The binder covers a patch of β-strands and neighboring loops, where hydrophobic and aromatic side chains lie among charged ones. The target is a protein from unclassified Spounavirinae annotated with deaminated base DNA N-glycosylase activity, possibly just one domain of it, and the binder is a nanobody. All structures and binding effects described here are computed, not measured.

Target sequence: MSNMKRARYQRPDKRNLKPLEVRVKGNRLTLTLGADDPKHLNDEYADKVAKTIAKRKGFRKNRGRDSVKVFGQNYLAQRTYYYER

Starting nanobody: QVQLQESGGGLVQAGGSLRLSCVASGRTTSSDLMVWFRQAPGKERKFVAAIGELGTLYAESVKGRFTISRDNAKNTVHLQMNSLKPEDTAVYYCHSRELRGGSGYWGKGTQVTVSS

Predicted structure:
């Protein structure tokens, strides 16, 4: 008997979400993601994107994230993540 | 302190192209988030495009038509606008700020008018 597939493993909705900045200083990585809708940054997908980028740079310890910041109508929104090696 | 000066706006027919520039002075903005917003009459200011050190982000309404780019040697950001539509008519504003805190700065804006 095979395990049932989870419904949410279907192809995800496209999200207009991009890394805008990564800064490495010693043992720490700071990563900022941007989106044109703050809902895309309040989604576990954004956290996975941040984690993937940080892991590829050798930073595996999640040290938190800022609240989502929003600028203007039809938003520029951003969220900053903090990692350590 | 940063001063921003936009240029390149004007009147263009639908389907045409314009290239906007935003020249920064006061300090280098190479590590800043540089953003274009636009505001049509009677509407709220809307995000158009952003460029950070790592990448770019576009509003869905301009994806594939507009390209943001940065020339750090000249402390300048550009917005190449192709396949312009009447709905792109607006005052376009350049905005500069540091991603983690710090001050944000706005230019005075440049008018783009797209006629049918």
């Amino acid at each position: 008997m095979s395990n049932m597939k989870r419904a949410r493993y279907q192809r995800p909705d496209k999200r207009n979400l991009k890394p805008l900045e990564v800064r490495v200083k010693g043992n720490r990585l700071t990563l900022t993601l941007g989106a044109d809708d703050p809902k895309h940054l309040n989604d576990e997908y954004a956290d996975k994107v941040a984690k993937t980028i940080a892991k590829r740079k050798g930073f595996r310890k999640n040290r938190g994230r800022d609240s989502v910041k929003v600028f203007g109508q039809n938003y520029l929104a951003q969220r900053t993540y903090y990692y350590e090696r | 302190q940063v001063q921003l000066q936009e240029s390149g706006g004007g009147l263009v027919q639908a389907g045409g192209s314009l290239r906007l520039s935003c020249v920064a002075s006061g300090r280098t903005t190479s590590s800043d988030l540089m953003v274009w917003f636009r505001q049509a009459p009677g509407k709220e200011r809307k995000f158009v495009a952003a460029i950070g050190e790592l990448g770019t982000l576009y509003a869905e309404s301009v994806k594939g038509r507009f390209t943001i780019s940065r020339d750090n040697a000249k402390n300048t950001v550009h917005l190449q606008m192709n396949s312009l539509k009447p709905e792109d008519t607006a005052v376009y504003y350049c905005h500069s700020r540091e991603l983690r805190g710090g001050s944000g700065y706005w230019g005075k804006g440049t008018q783009v008018t797209v006629s049918s």

Numbering runs sequentially along each chain, not by an antibody scheme. Replacements are always in the binder, and each round is compared with the working design, the best one so far.

Round 1 makes the CDR3 replacement R97K, which is predicted to diminish binding. R97 rests against target F71 and hydrogen-bonds to target Q78, whereas the lysine variant has no reliable placement. Lysine keeps the charge but lacks arginine's flat, branched polar tip, which may matter between these residues.

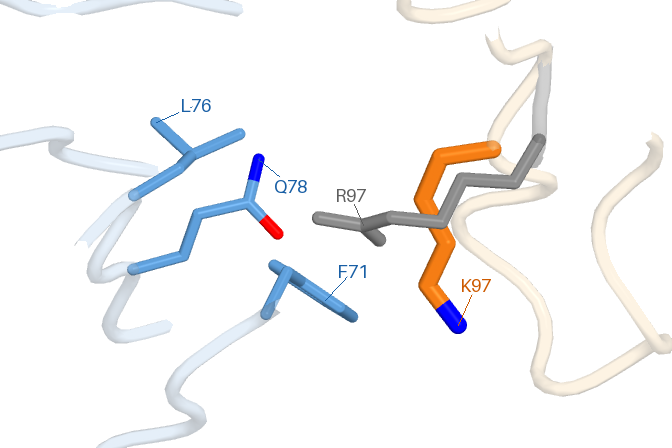
R97K near target F71, L76 and Q78, with the old side chain gray, the new one orange and the target's residues blue. Here and below, any dashes link polar atoms that lie close in one sampled model; only those that persist from model to model count as bonds in the text.

In round 2, E53W+R97Y scores below the working design. E53 in CDR2 pairs its backbone with target L20, though its charge sits near the like charge of target E21. The variant removes that charge and R97's, but its binding mode is uncertain, and neither aromatic can be blamed alone.

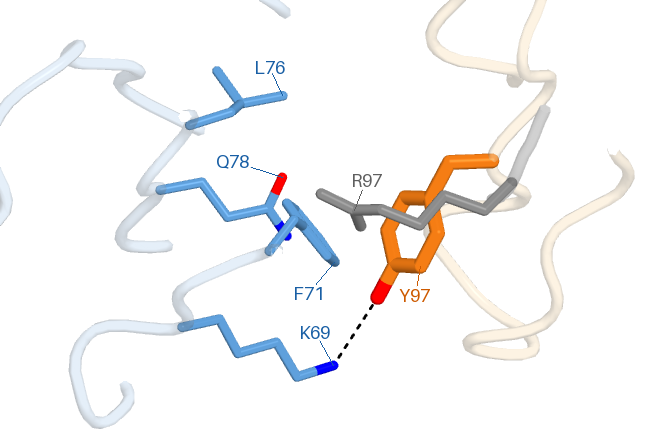
R97Y with target K69, F71, L76 and Q78.

Round 3 tries L57S in CDR2, and predicted affinity decreases sharply. L57 lies against target N16, G34 and A35. With serine, the complex cannot be modelled with confidence; a small polar group probably leaves too much of this surface uncovered.

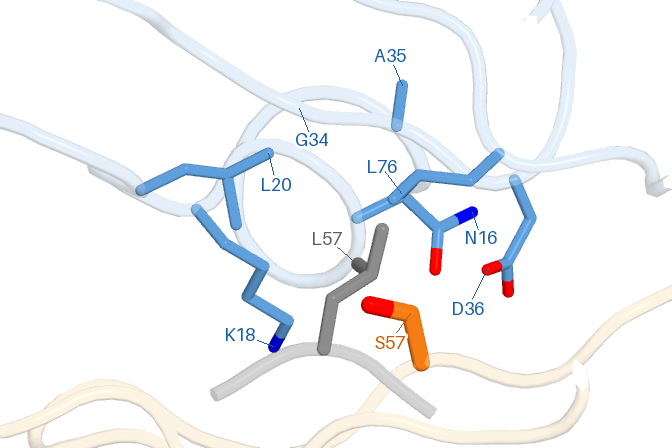
L57S among target N16, K18, L20, G34, A35, D36 and L76.

G52R+L54F+T56A, in round 4, is strongly disfavored by the calculation. Within CDR2, G52 grazes target L20, T56 grazes target K18, and L54 lies along target P19 through V22, with backbone pairing to L20. No dependable arrangement emerges for the variant, and the three effects cannot be separated here.

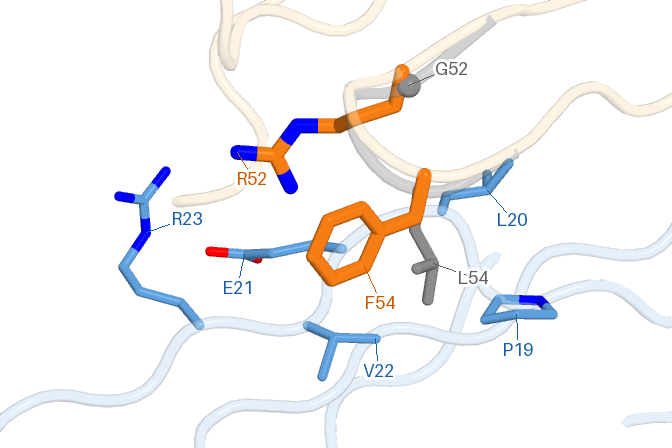
L54F and G52R beside target P19, L20, E21, V22 and R23.

Round 5 tests G52A, which leaves predicted affinity about unchanged. The added methyl meets target L20, as does binder L99. However, binder L33 loses L20, A50 loses target L76, and F47 loses its backbone hydrogen bond to target N74. Gains and losses may cancel, and glycine stays.

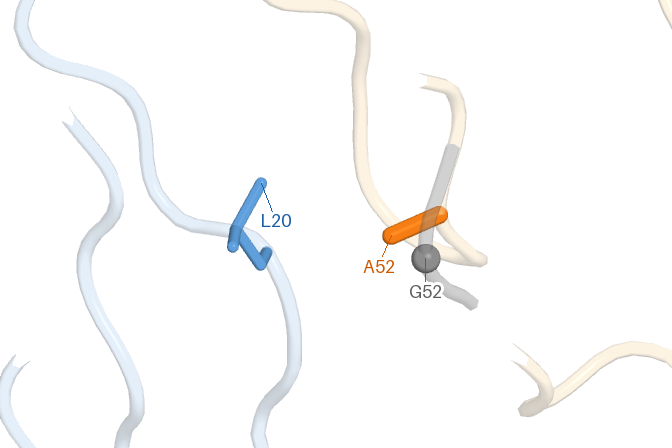
G52A next to target L20.

Round 6 takes G52R alone, and it scores far below the working design. Glycine's light touch on target L20 gives way to an unresolved binding mode. A spot that accepts a methyl probably lacks room for a long, charged side chain. This replacement could be enough to account for round 4.

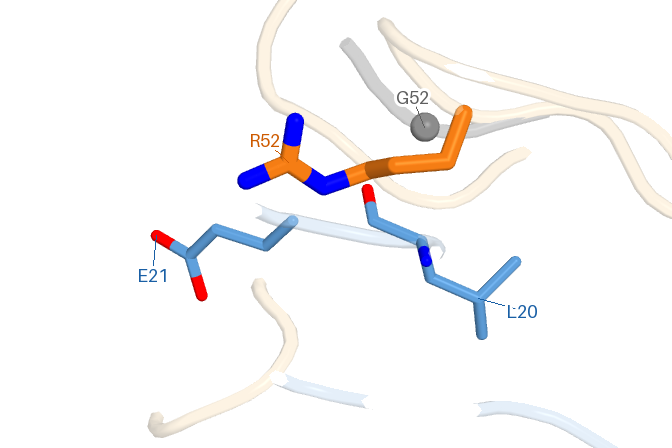
G52R with target L20 and E21.

The round 7 combination, L54W+G55L+L57H, is expected to reduce affinity greatly. It alters L54's contact with the target's P19–V22 strand, G55's glancing approach to target P19 and L20, and L57's cover of target G34 and A35. Crowding is plausible, but without a trustworthy model the cause stays open.

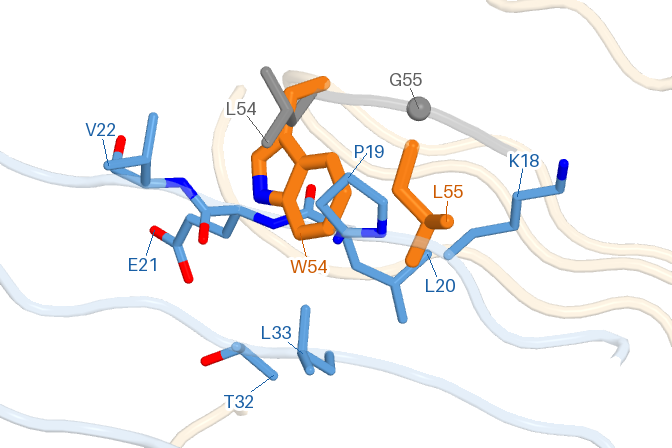
L54W and G55L, laid onto the earlier design's pose, with target K18, P19, L20, E21, V22, T32 and L33.

With L57E in round 8, predicted affinity decreases steeply. Leucine's contacts with target N16, G34 and A35 give way to no well-defined complex. A carboxylate is likely costly to bury here, especially near target D36, and like serine it offers less nonpolar surface than leucine.

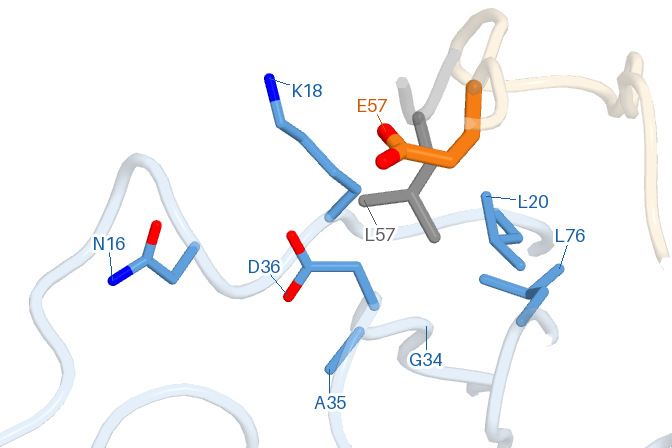
L57E amid target N16, K18, L20, G34, A35, D36 and L76.

Round 9 introduces Y58M in CDR2, and it scores level with the working design. Both residues hydrogen-bond to target N16 through their backbone, which may explain why the side chain matters little. Binder L33 loses contact with target L20, and tyrosine is retained.

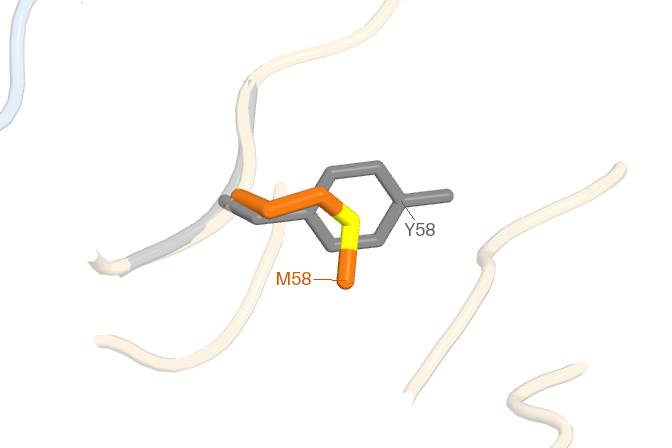
Y58M, with no target residue close enough to be drawn.

In round 10, R97Q is predicted to boost binding. Glutamine keeps both the contact with target F71 and the hydrogen bond to target Q78, so neither requires a positive charge. Binder E53 gains a backbone hydrogen bond to target E21, while F47 loses target D36 and L99 loses its backbone bond to Q78. A compact, neutral amide may suit this spot better than arginine or lysine. R97Q joins the working design.

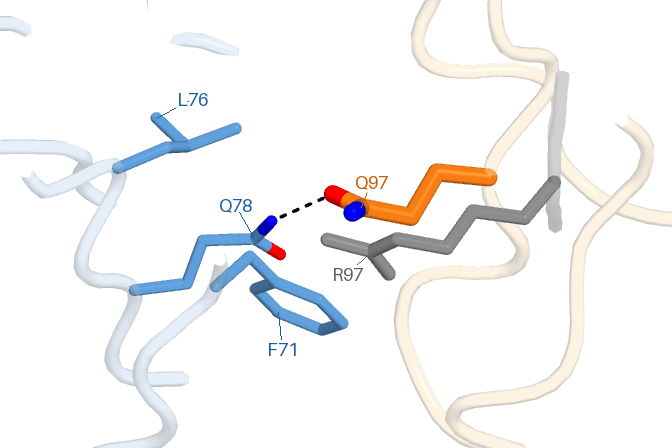
R97Q beside target F71, L76 and Q78.

Round 11 brings T56Y, which is disfavored by the calculation. Threonine only brushes target K18 and L20, and tyrosine does the same while also skimming P19. The ring finds no firm contact, but that alone does not explain the decline.

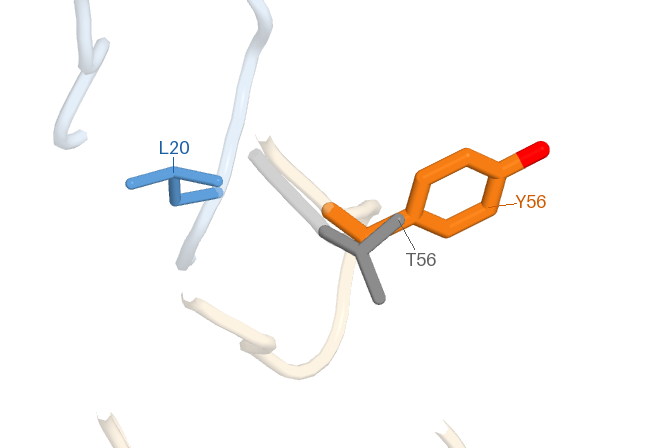
T56Y near target L20.

T29S+L57F, in round 12, is expected to enhance affinity. Position 29 in CDR1 has no lasting target contact with either residue. F57 keeps leucine's contacts with target N16, K18, G34 and A35 and also reaches L20 and L76, apparently bridging hydrophobic side chains on separate strands.

The nanobody shifts its position as well. Its S31 gains a hydrogen bond to target E21, its L33 moves from target L20 to F71 and Y75, and its V35 and F37 lose target L76 and F71, respectively. The contacts point to F57, although this round does not isolate it. Both replacements are carried forward.

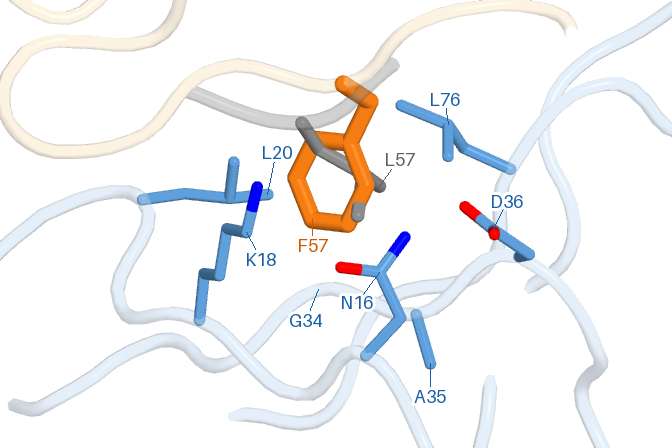
L57F among target N16, K18, L20, G34, A35, D36 and L76.

Round 13 returns to G52A, and predicted affinity increases. Alanine again turns a grazing approach to target L20 into real contact. Binder L33 gains target L76, while G55 loses its backbone pairing with target P19. The same replacement made no clear difference in round 5, so its value seems to depend on the surroundings, perhaps the shifted fit or F57 sharing L20. A52 is kept.

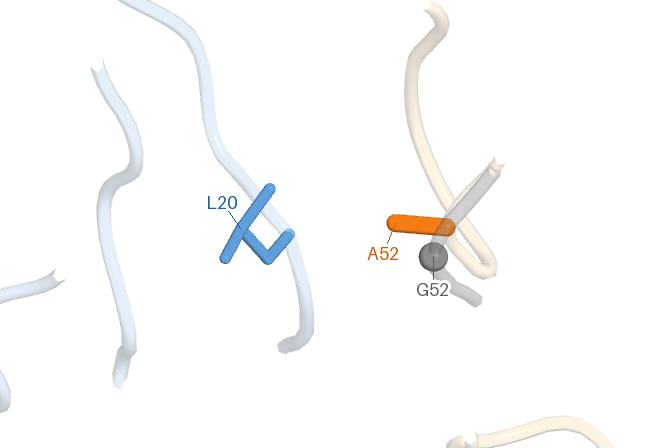
G52A against target L20.

In round 14, D32N+G55S+G102P scores above the working design. Where G55 only skimmed target K18 and P19, serine rests on K18 and hydrogen-bonds to the P19 backbone. N32 in CDR1, like the aspartate before it, makes no steady contact. P102 just reaches target K69 and may stiffen CDR3, where G101 gains a backbone hydrogen bond to K69 and R100 gains contact with target T30. Binder L33 loses target L76, and F57 loses target A35. All three replacements are adopted, and the credit cannot be divided.

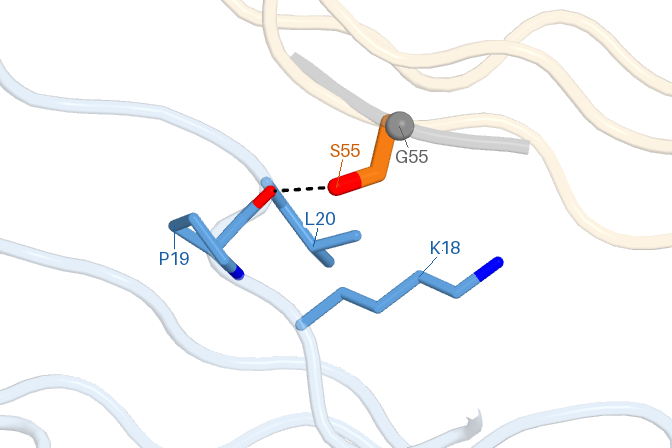
G55S with target K18, P19 and L20.

Round 15 makes the reversion F57L, which is predicted to diminish binding substantially. Phenylalanine spans target K18, L20, G34 and L76, whereas leucine touches only A35. Binder L33 also loses target Y75, and R100 loses target T30. This isolates position 57 and supports the idea that the ring helps seat the wider interface.

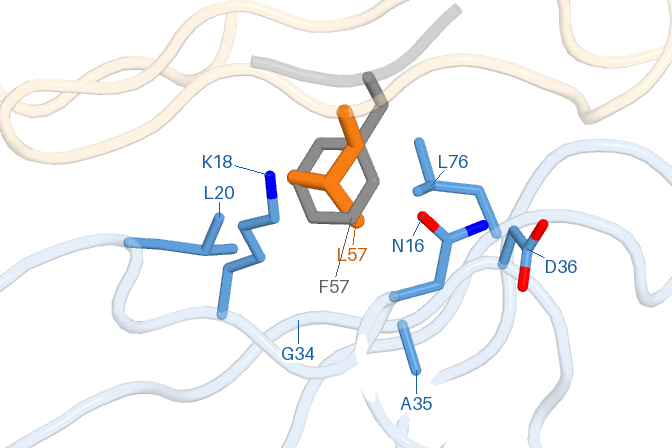
F57L with target N16, K18, L20, G34, A35, D36 and L76.

For F57M in round 16, the calculation is strongly unfavorable. Methionine keeps target K18 and reaches A35 and D36, but gives up L20, G34 and L76. Binder V35 and F47 pick up L76, L33 and V35 lose target Y75, and F37 slides from target Q73 to G72. Hydrophobicity alone appears insufficient, and the broad, rigid shape of the ring probably matters.

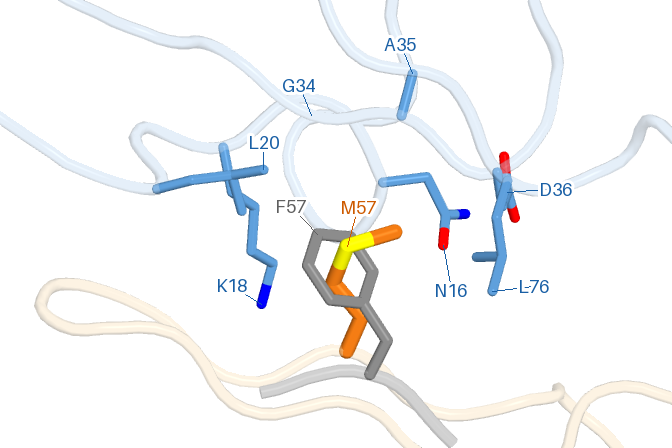
F57M with target N16, K18, L20, G34, A35, D36 and L76.

Round 17 changes CDR3 with E98T+G101D, and predicted affinity decreases markedly. E98's faint contact with target F71 and G101's backbone hydrogen bond to target K69 both disappear, and the aspartate forms no salt bridge with that lysine. Binder L99 gains target F71 and a backbone bond to Q78, but R100 loses target T30 and T32, and S31 loses target E21. Either replacement could be reshaping the loop.

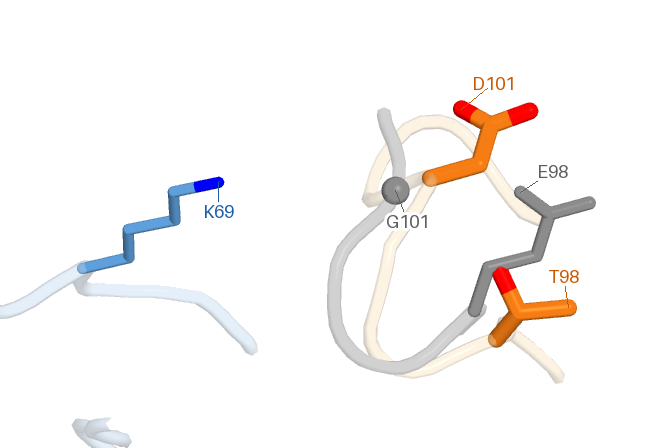
G101D and E98T, shown with target K69.

F57L+R100H, in round 18, is expected to reduce affinity considerably. Leucine again reaches only target A35. R100, despite lying near target R23, forms a salt bridge with E21, rests on T30 and T80, and hydrogen-bonds to T32 and, through its backbone, Q78. The shorter histidine makes just a hydrogen bond to E21. Binder S31 also loses E21, and L33 and V35 lose target Y75. Since F57L is already strongly disfavored alone, the cost of R100H is unknown.

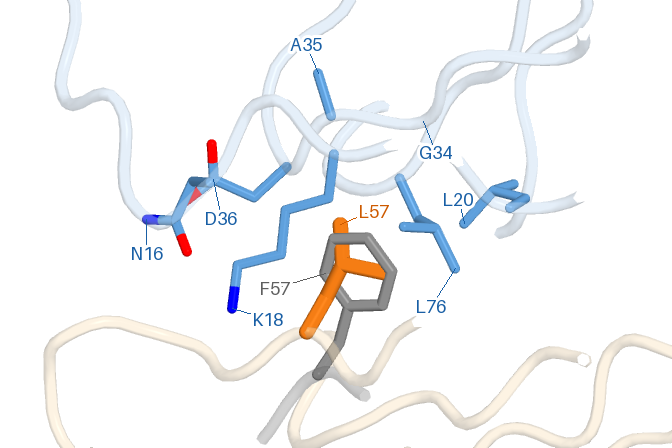
F57L surrounded by target N16, K18, L20, G34, A35, D36 and L76.

The best design overall comes from round 14 and carries T29S+D32N+G52A+G55S+L57F+R97Q+G102P. It scores far above the starting nanobody, and its interface is modelled with confidence.

Final nanobody: QVQLQESGGGLVQAGGSLRLSCVASGRTSSSNLMVWFRQAPGKERKFVAAIAELSTFYAESVKGRFTISRDNAKNTVHLQMNSLKPEDTAVYYCHSQELRGPSGYWGKGTQVTVSS

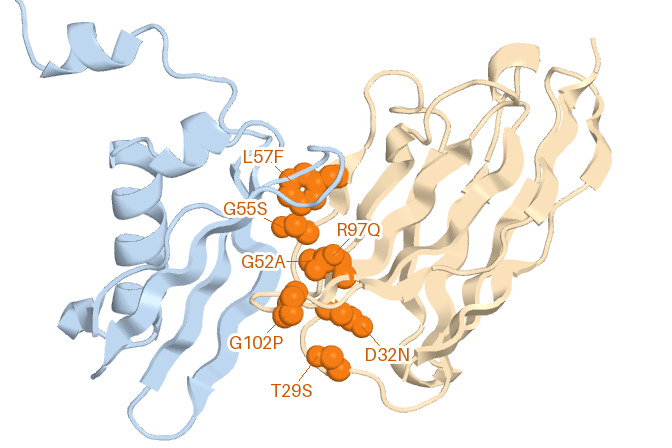
The whole final complex, with the target pale blue, the binder pale orange and the side chains that differ from the start as orange spheres.

On this target, the predictions favor a CDR2 that fits closely along the K18–V22 strand. Binder E53 and L54 pair their backbones with target L20, alanine at 52 adds a small hydrophobic contact, and serine at 55, tested only in combination, bonds to the target P19 backbone. The clearest preference is for phenylalanine at 57, bridging target L20 and L76.

In CDR3, they favor neutral glutamine at 97 against target F71. The best model also retains L99 on target L20 and E21, R100 paired with E21, and G101 at target K69, though none is tested alone. Binder S31 bonds to target E21 and R23, while L33, V35, F37 and F47 gather around target Y75.

The calculations argue against arginine at 52, tyrosine at 56, lysine at 97, and serine, glutamate, leucine or methionine in place of phenylalanine at 57. They also disfavor the combinations that put larger aromatics at 53, 54 or 97, and the paired change at 98 and 101.